Fitting a nanobody to a fungal kinase

A cysteine, set among tyrosines and asparagines on a mostly helical surface, was the landmark of the site I want to take you through. The target was a calmodulin-dependent protein kinase from Gigaspora margarita, possibly just one domain of it, and the binder was a nanobody of 115 residues. Every complex here was modeled, so structures and binding outcomes alike are predictions, not measurements.

The target sequence: MFNKELLSDVSNDNILRLLYHASIDLEDSEEINEIGCYYQNGIGIEKDEHKAFIHYLKSSEMGSSKGTFQVGYCYENGIDVKKDEAMAFTYYQKSANMGNSKGTFQVGYCFENGIGTKKDEQKAFIYYQQSAEMVSRVG

The starting nanobody: EVQLVESGGGLVQAGESLRLSCAASGSLIGFNNSGWYRQPPGKQREGVAAIMFYGSELYAESVKGRFAISKANAKNTVYLQMNSLRPEDTAVYYCKVSPRGRDYWGQGTQVTVSS

Computed backbone of the complex, before any changes:
Amino acid sequence: MFNKELLSDVSNDNILRLLYHASIDLEDSEEINEIGCYYQNGIGIEKDEHKAFIHYLKSSEMGSSKGTFQVGYCYENGIDVKKDEAMAFTYYQKSANMGNSKGTFQVGYCFENGIGTKKDEQKAFIYYQQSAEMVSRVG
Amino acid sequence: EVQLVESGGGLVQAGESLRLSCAASGSLIGFNNSGWYRQPPGKQREGVAAIMFYGSELYAESVKGRFAISKANAKNTVYLQMNSLRPEDTAVYYCKVSPRGRDYWGQGTQVTVSS
Repeated sequence: MFNKELLSDVSNDNILRLLYHASIDLEDSEEINEIGCYYQNGIGIEKDEHKAFIHYLKSSEMGSSKGTFQVGYCYENGIDVKKDEAMAFTYYQKSANMGNSKGTFQVGYCFENGIGTKKDEQKAFIYYQQSAEMVSRVG
Repeated sequence: EVQLVESGGGLVQAGESLRLSCAASGSLIGFNNSGWYRQPPGKQREGVAAIMFYGSELYAESVKGRFAISKANAKNTVYLQMNSLRPEDTAVYYCKVSPRGRDYWGQGTQVTVSS
């Protein structure tokens, strides 16, 4: 961390450093997703689900598979947005198509439980198997 | 429903280490965001560290480099390793798990760090 003295004087320095890096790096989608996570969980700053969702949505629009997954999670659980299982499924599929193993797992979960899609245990099994293969290759 | 059992708190001297554990009942710890929160004497509860279900770790600046959050999905347990403890880390520490956006909290464990 360069210039640590300036950044270490406030109680939420971690989020300030992330915001500073994002402004310099000019739209790093993974850093924007991480800012959303800090707001969602209230780590070092006050929890703010609206700011969490906005950052996840921006991260997703910039091509982050993690941000795309998080938008789906927000729709599934009504975080800053009205619960919408069809939108949740759409975003989980998009995340899975981007190669995100958690998105792939969640598509399987949606098929197993009929979340935003028709229940289909055979497809659920296929997606779970694909997700497991992704994790075993990358870790 | 998720039930959380915390352990590992206590009284230690500055510079020492403690490891907090939070064992969850149920089946979904690895699918859910988990975190550690603390309430210092006379202050509001604040977030210390979280681990996203996909493994990313978040830390408050005051603990970054000293605390490490981890999980063992096979044991359905979340850990907080607290190194180089300082008197300002004195607080009641709470474990939280957030299945499907619903927060479940442990009972809290006291950590006291004497100078």

I number each chain sequentially, without an antibody numbering scheme. At the start, the binder's CDR2 lay across the target's C37, Y38 and I43 and reached over to F69 and K102. The binder's framework Y37 hydrogen-bonded to the backbone of target N41, and its CDR3 formed salt bridges with target K47 and E76. Each mutant was built on, and compared with, the best design up to that point, which I'll call the working design.

We begin with N33D, L58Y and S98T, which together were computed to be strongly negative for binding. Binder L58, in CDR2, had rested against target C37, Y38 and I43. N33 in CDR1 had only grazed target Q40 and N41, and S98 in CDR3 had made a backbone hydrogen bond to target Y73. The mutant had no reliable pose. A tyrosine may have been too bulky for the leucine's place, but any of the replacements could have been responsible.

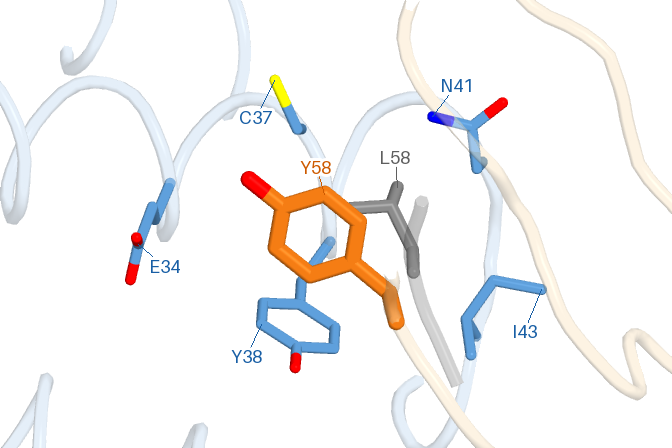
L58Y beside target C37, Y38 and I43, with the old side chain in gray, the new one in orange and target residues in blue. In every panel, a dashed line is a polar contact in that particular model; the text follows the consensus of the predictions, so the two can differ.

With L58I installed alone, the nanobody was predicted to be a far inferior binder. Again, no trustworthy pose emerged. Isoleucine is as large and as hydrophobic as leucine, but branches closer to the backbone. I infer that the patch formed by target C37, Y38 and I43 was selective about shape.

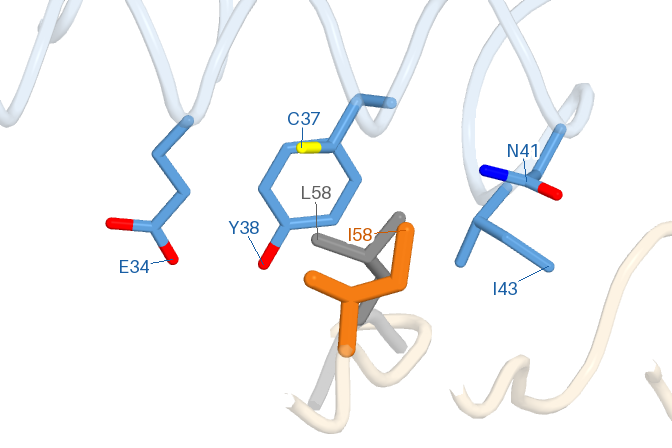
L58I with target E34, C37, Y38, N41 and I43.

So here was the deal with Y54Q, in CDR2: it was predicted to bind much better. The tyrosine had hydrogen-bonded to target N33 and Q70 and leaned on K66 and K102. Glutamine gave up those bonds and settled against target K66, F69 and Q70. Elsewhere, binder E61 lost its contact with target D13, removing a close approach of negative charges, and binder R100 stopped packing against target Y109. A slimmer, flexible side chain may have let the whole nanobody seat more comfortably. This became the working design.

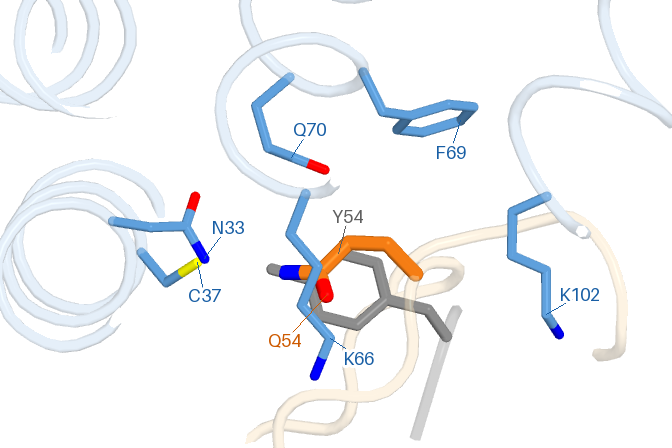
Y54Q among target N33, K66, F69, Q70 and K102.

On the matter of F53V, S56P and L58F, all in CDR2, predicted binding suffered badly. Binder F53 had lain against target F69, K102 and F105, S56 had been at the fringe near target N33, C37 and K66, and L58 had occupied its hydrophobic patch. The mutant could not be placed with confidence. Valine offers less surface, proline restricts the backbone and phenylalanine needs more room than leucine, so each was a plausible culprit.

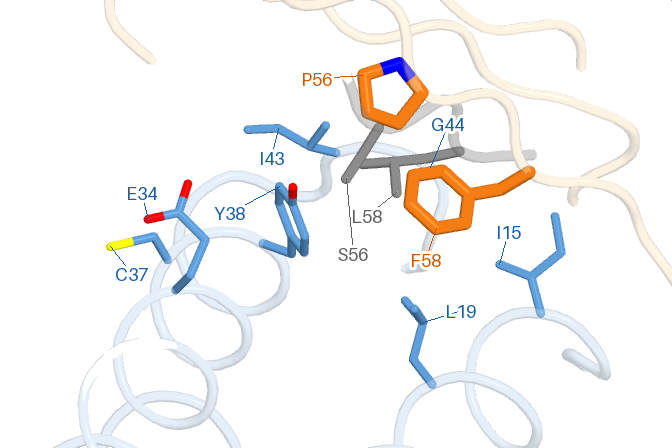
L58F and S56P, with target residues including E34, C37, Y38 and I43.

The mutant with S98D and D103E, both in CDR3, bound better according to the prediction. Binder position 98 kept its backbone hydrogen bond to target Y73, and position 103 kept its salt bridge to target K47. The differences lay around them: binder K96 no longer sat close to the like-charged K47, Q54 gained a hydrogen bond to target N100, and R100 returned to packing against target Y109. Extra negative charge and a longer acidic arm may have suited this lysine-bearing region, though I cannot divide the credit. Both replacements entered the working design.

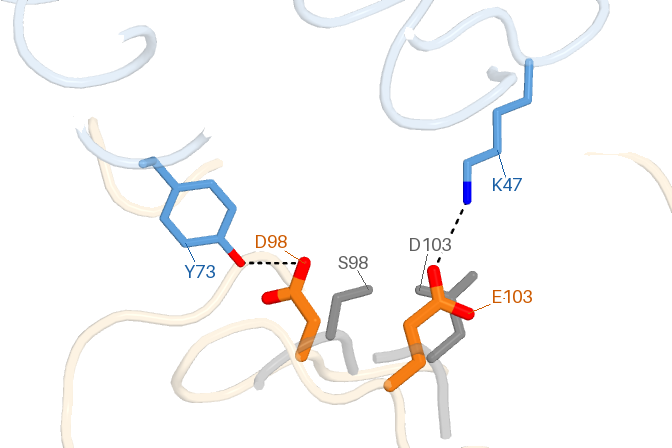
S98D and D103E with target K47 and Y73.

Next, R100G in CDR3 was computed to be strongly negative for binding. The arginine had both lain against target Y109 and hydrogen-bonded to it, whereas glycine merely brushed target Y73 and N77. Backbone hydrogen bonds also disappeared between binder G47 and target G44, binder F53 and target K102, and binder G101 and target Y73. Removing the side chain probably cost an anchor and loosened the loop.

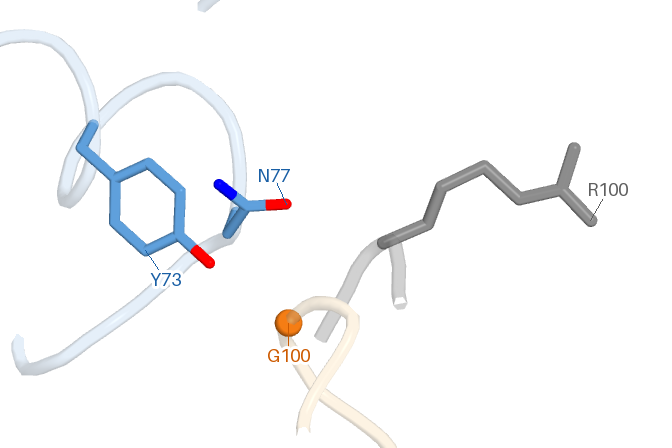
R100G near target Y73 and N77, with the old binder laid onto the new pose.

With G30R and Q54W installed, the nanobody was expected to be a much poorer binder. G30, in CDR1, had made no steady contact, while Q54 had nestled against target K66, F69 and K102 and bonded to N100. Both replacements added considerable bulk, but without a dependable pose there were no new contacts to explain the result.

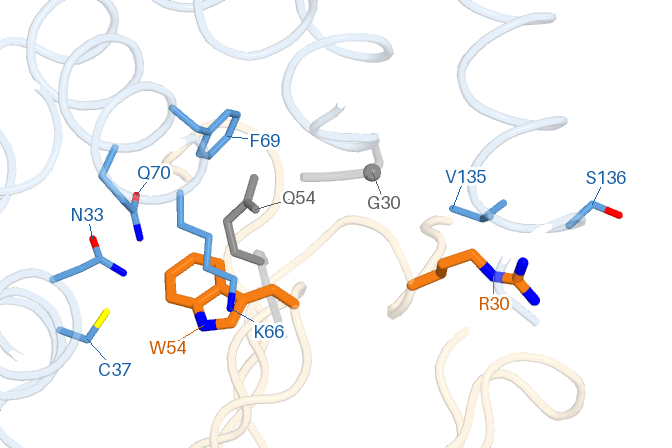
Q54W and G30R, with target residues including K66, F69, Q70, V135 and S136.

The story with N33M, in CDR1, was that predicted binding stayed about the same. The binder's asparagine had skimmed target Q40, N41 and Y73, and methionine made firmer contact with N41. Neighboring binder N32 gained a hydrogen bond to target Q70 and contact with Y73, while binder A50 lost contact with target N41. The gains and the loss may have offset each other, and the working design stayed as it was.

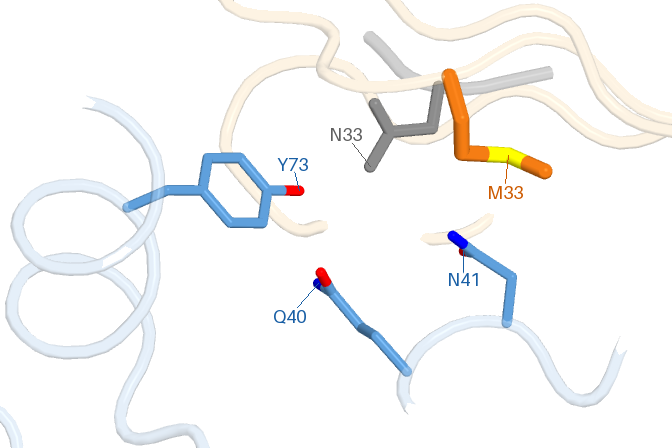
N33M beside target Q40, N41 and Y73.

As for Q54Y, R100G and E103D, modeled binding suffered heavily. The restored tyrosine bonded to target N33 and touched K66, but lacked glutamine's contacts with F69, N100 and K102. Glycine again gave up target Y109, and the shorter aspartate scarcely reached target K47. Binder F53 and Y59 also lost backbone hydrogen bonds. The result fitted the earlier trials at positions 54 and 100, but did not isolate the effect of 103.

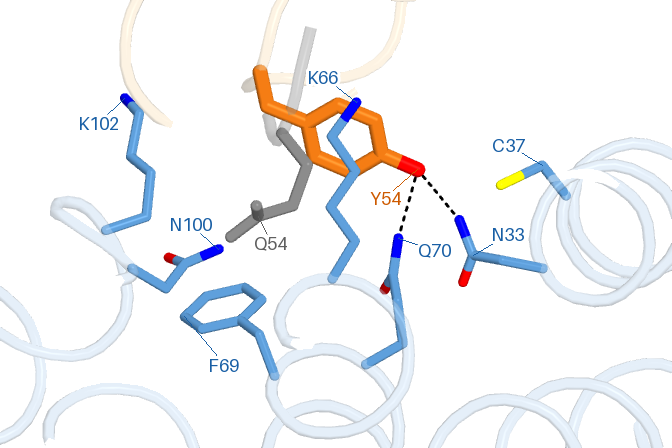
Q54Y with target N33, K66, F69, N100 and K102.

The mutant carrying Y59E in CDR2 and G101E in CDR3 bound worse, by prediction. Binder position 59 kept its backbone hydrogen bond to target Y38. Position 101, however, lost its backbone bonds to target Y73 and N77, and the bonds from binder D98 to target Y73 and binder Q54 to target N100 went too. Glycine permits backbone shapes that glutamate disfavors, so I suspect position 101, although it was never changed alone.

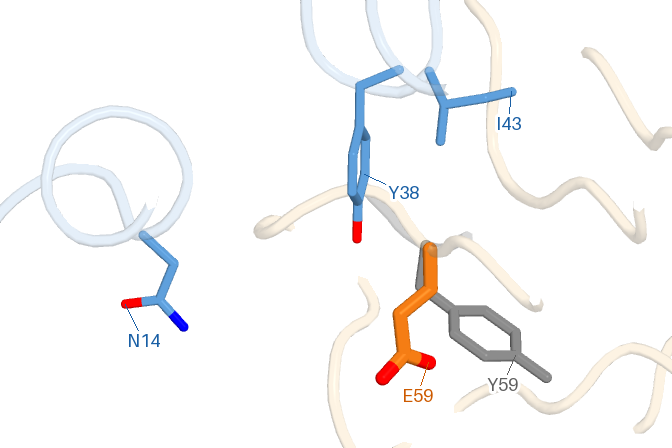
Y59E with target N14, Y38 and I43.

The combination of F53I, Q54Y and D98S was computed to be strongly negative for binding. Isoleucine kept contact with target F69 but lost K102, including the backbone hydrogen bond. Tyrosine again traded the bond to target N100 for one to target N33. Serine preserved the backbone bond to target Y73, but binder K96 was back near target K47. That hinted that D98 had helped keep these positive charges apart, though the same approach had also appeared with R100G.

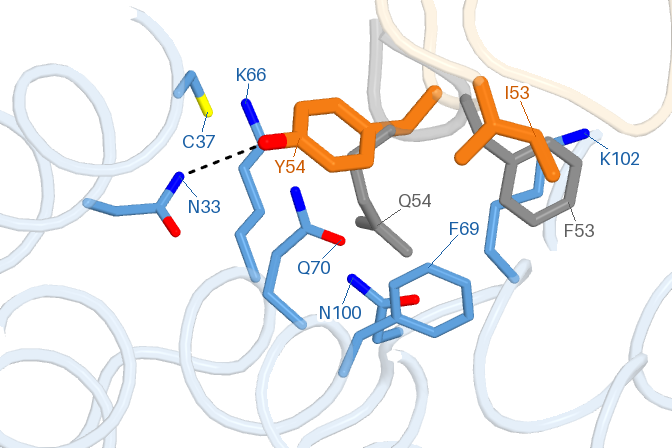
Q54Y and F53I with target residues including N33, K66, F69, N100 and K102.

With F31Y, R100Y and E103R installed, the prediction was for a far weaker binder. F31, in CDR1, had rested on target F105, Q106 and Y109, R100 had engaged target Y109, and E103 had paired with target K47. No credible pose was found. Putting an arginine opposite that lysine would be expected to turn attraction into repulsion, but the new tyrosines may have contributed too.

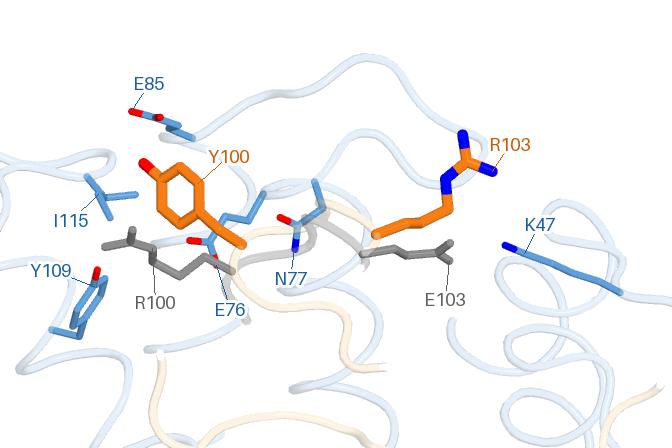
R100Y and E103R, with the mutant laid onto the earlier design's pose near target K47, E76, N77 and Y109.

Here was the deal with D98Y: it was predicted to bind much worse. The model could not settle on a pose. Serine and aspartate had both supported the backbone hydrogen bond to target Y73, so a large ring probably crowded a place where CDR3 needed to come close.

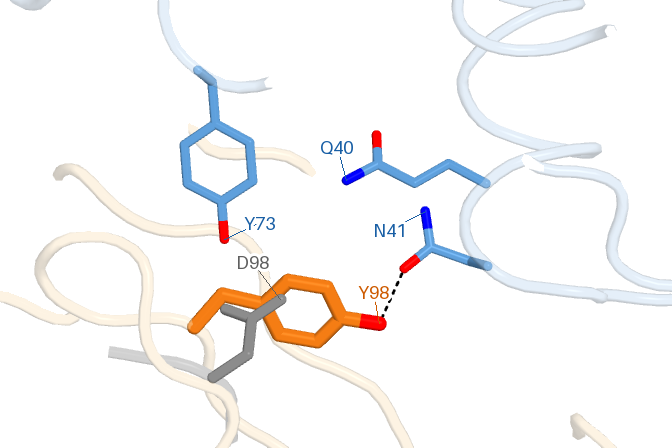
D98Y near target Q40, N41 and Y73.

On the matter of I29S, G30R and N33S, all in CDR1, predicted binding improved. Position 29 gave up a faint contact with target Y109. R30, where glycine had made no steady contact, formed a salt bridge with target E76 and lay against Y109, which binder R100 stopped packing against. S33 hydrogen-bonded to target N41, and binder N32 bonded to target Q40 and Q70 while touching Y73. CDR1 appeared to have gained a polar foothold, though no single replacement could claim the gain. G30R had fared poorly alongside Q54W, so its company evidently mattered. All three replacements joined the working design.

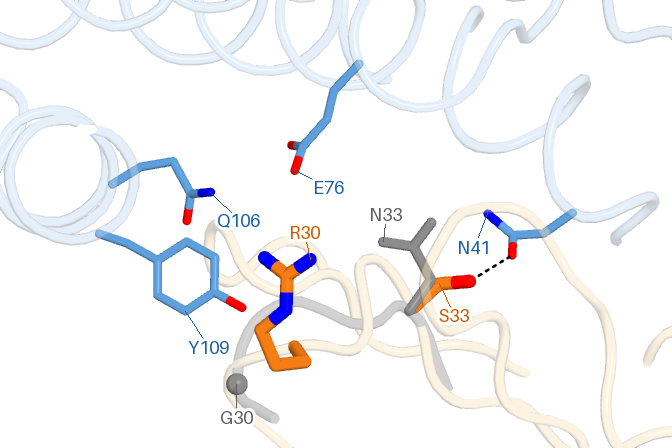
G30R and N33S with target N41, E76, Q106 and Y109, the old binder laid onto the new pose.

The mutant with S34M, Q54W and E103D was predicted to bind about equally well. Position 34, in CDR1, made no steady contact either way, and aspartate kept the salt bridge to target K47. Tryptophan lay against target C37, K66 and Q70, giving up F69, N100 and K102. Binder R30 lost target E76 and Y109, while binder S29 and G47 gained backbone hydrogen bonds. So a large ring at 54 could be accommodated in this setting, without net benefit, and the working design was retained.

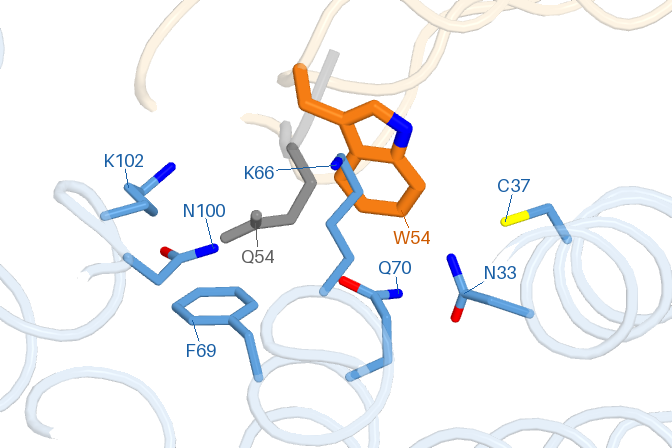
Q54W among target C37, K66, F69, Q70, N100 and K102.

The best design overall therefore carried I29S, G30R, N33S, Y54Q, S98D and D103E. It had a confidently modeled interface and was predicted to bind far better than the starting nanobody.

Its sequence: EVQLVESGGGLVQAGESLRLSCAASGSLSRFNSSGWYRQPPGKQREGVAAIMFQGSELYAESVKGRFAISKANAKNTVYLQMNSLRPEDTAVYYCKVDPRGREYWGQGTQVTVSS

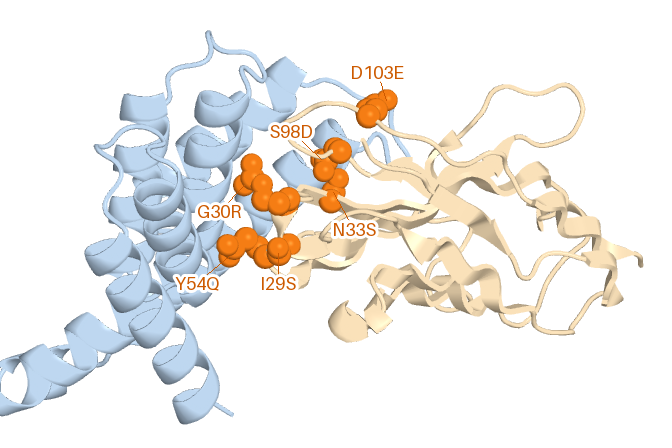
The final complex, with the target in pale blue, the binder in pale orange and the side chains that differ from the start as orange spheres.

So what did this target want? The predictions favored leucine at binder position 58 against target C37, Y38 and I43, with binder Y37, A50 and M52 nearby but never varied. They favored glutamine over tyrosine at 54, beside target K66, F69 and N100, and every mutant that replaced the neighboring F53 fared poorly, though always alongside other changes. In CDR1, they favored a combination with arginine at 30 for target E76 and Y109 and small polar residues at 32 and 33 for target Q40, N41 and Q70. In CDR3, they favored a compact residue at 98 and glycine at 101, whose backbones met target Y73, plus an acid at 103 for target K47 and a retained arginine at 100.

The clearest things to avoid were isoleucine at 58, tyrosine at 98 and glycine at 100, each heavily penalized in the predictions on its own. A positive charge facing target K47 looked unfavorable too, on less direct evidence.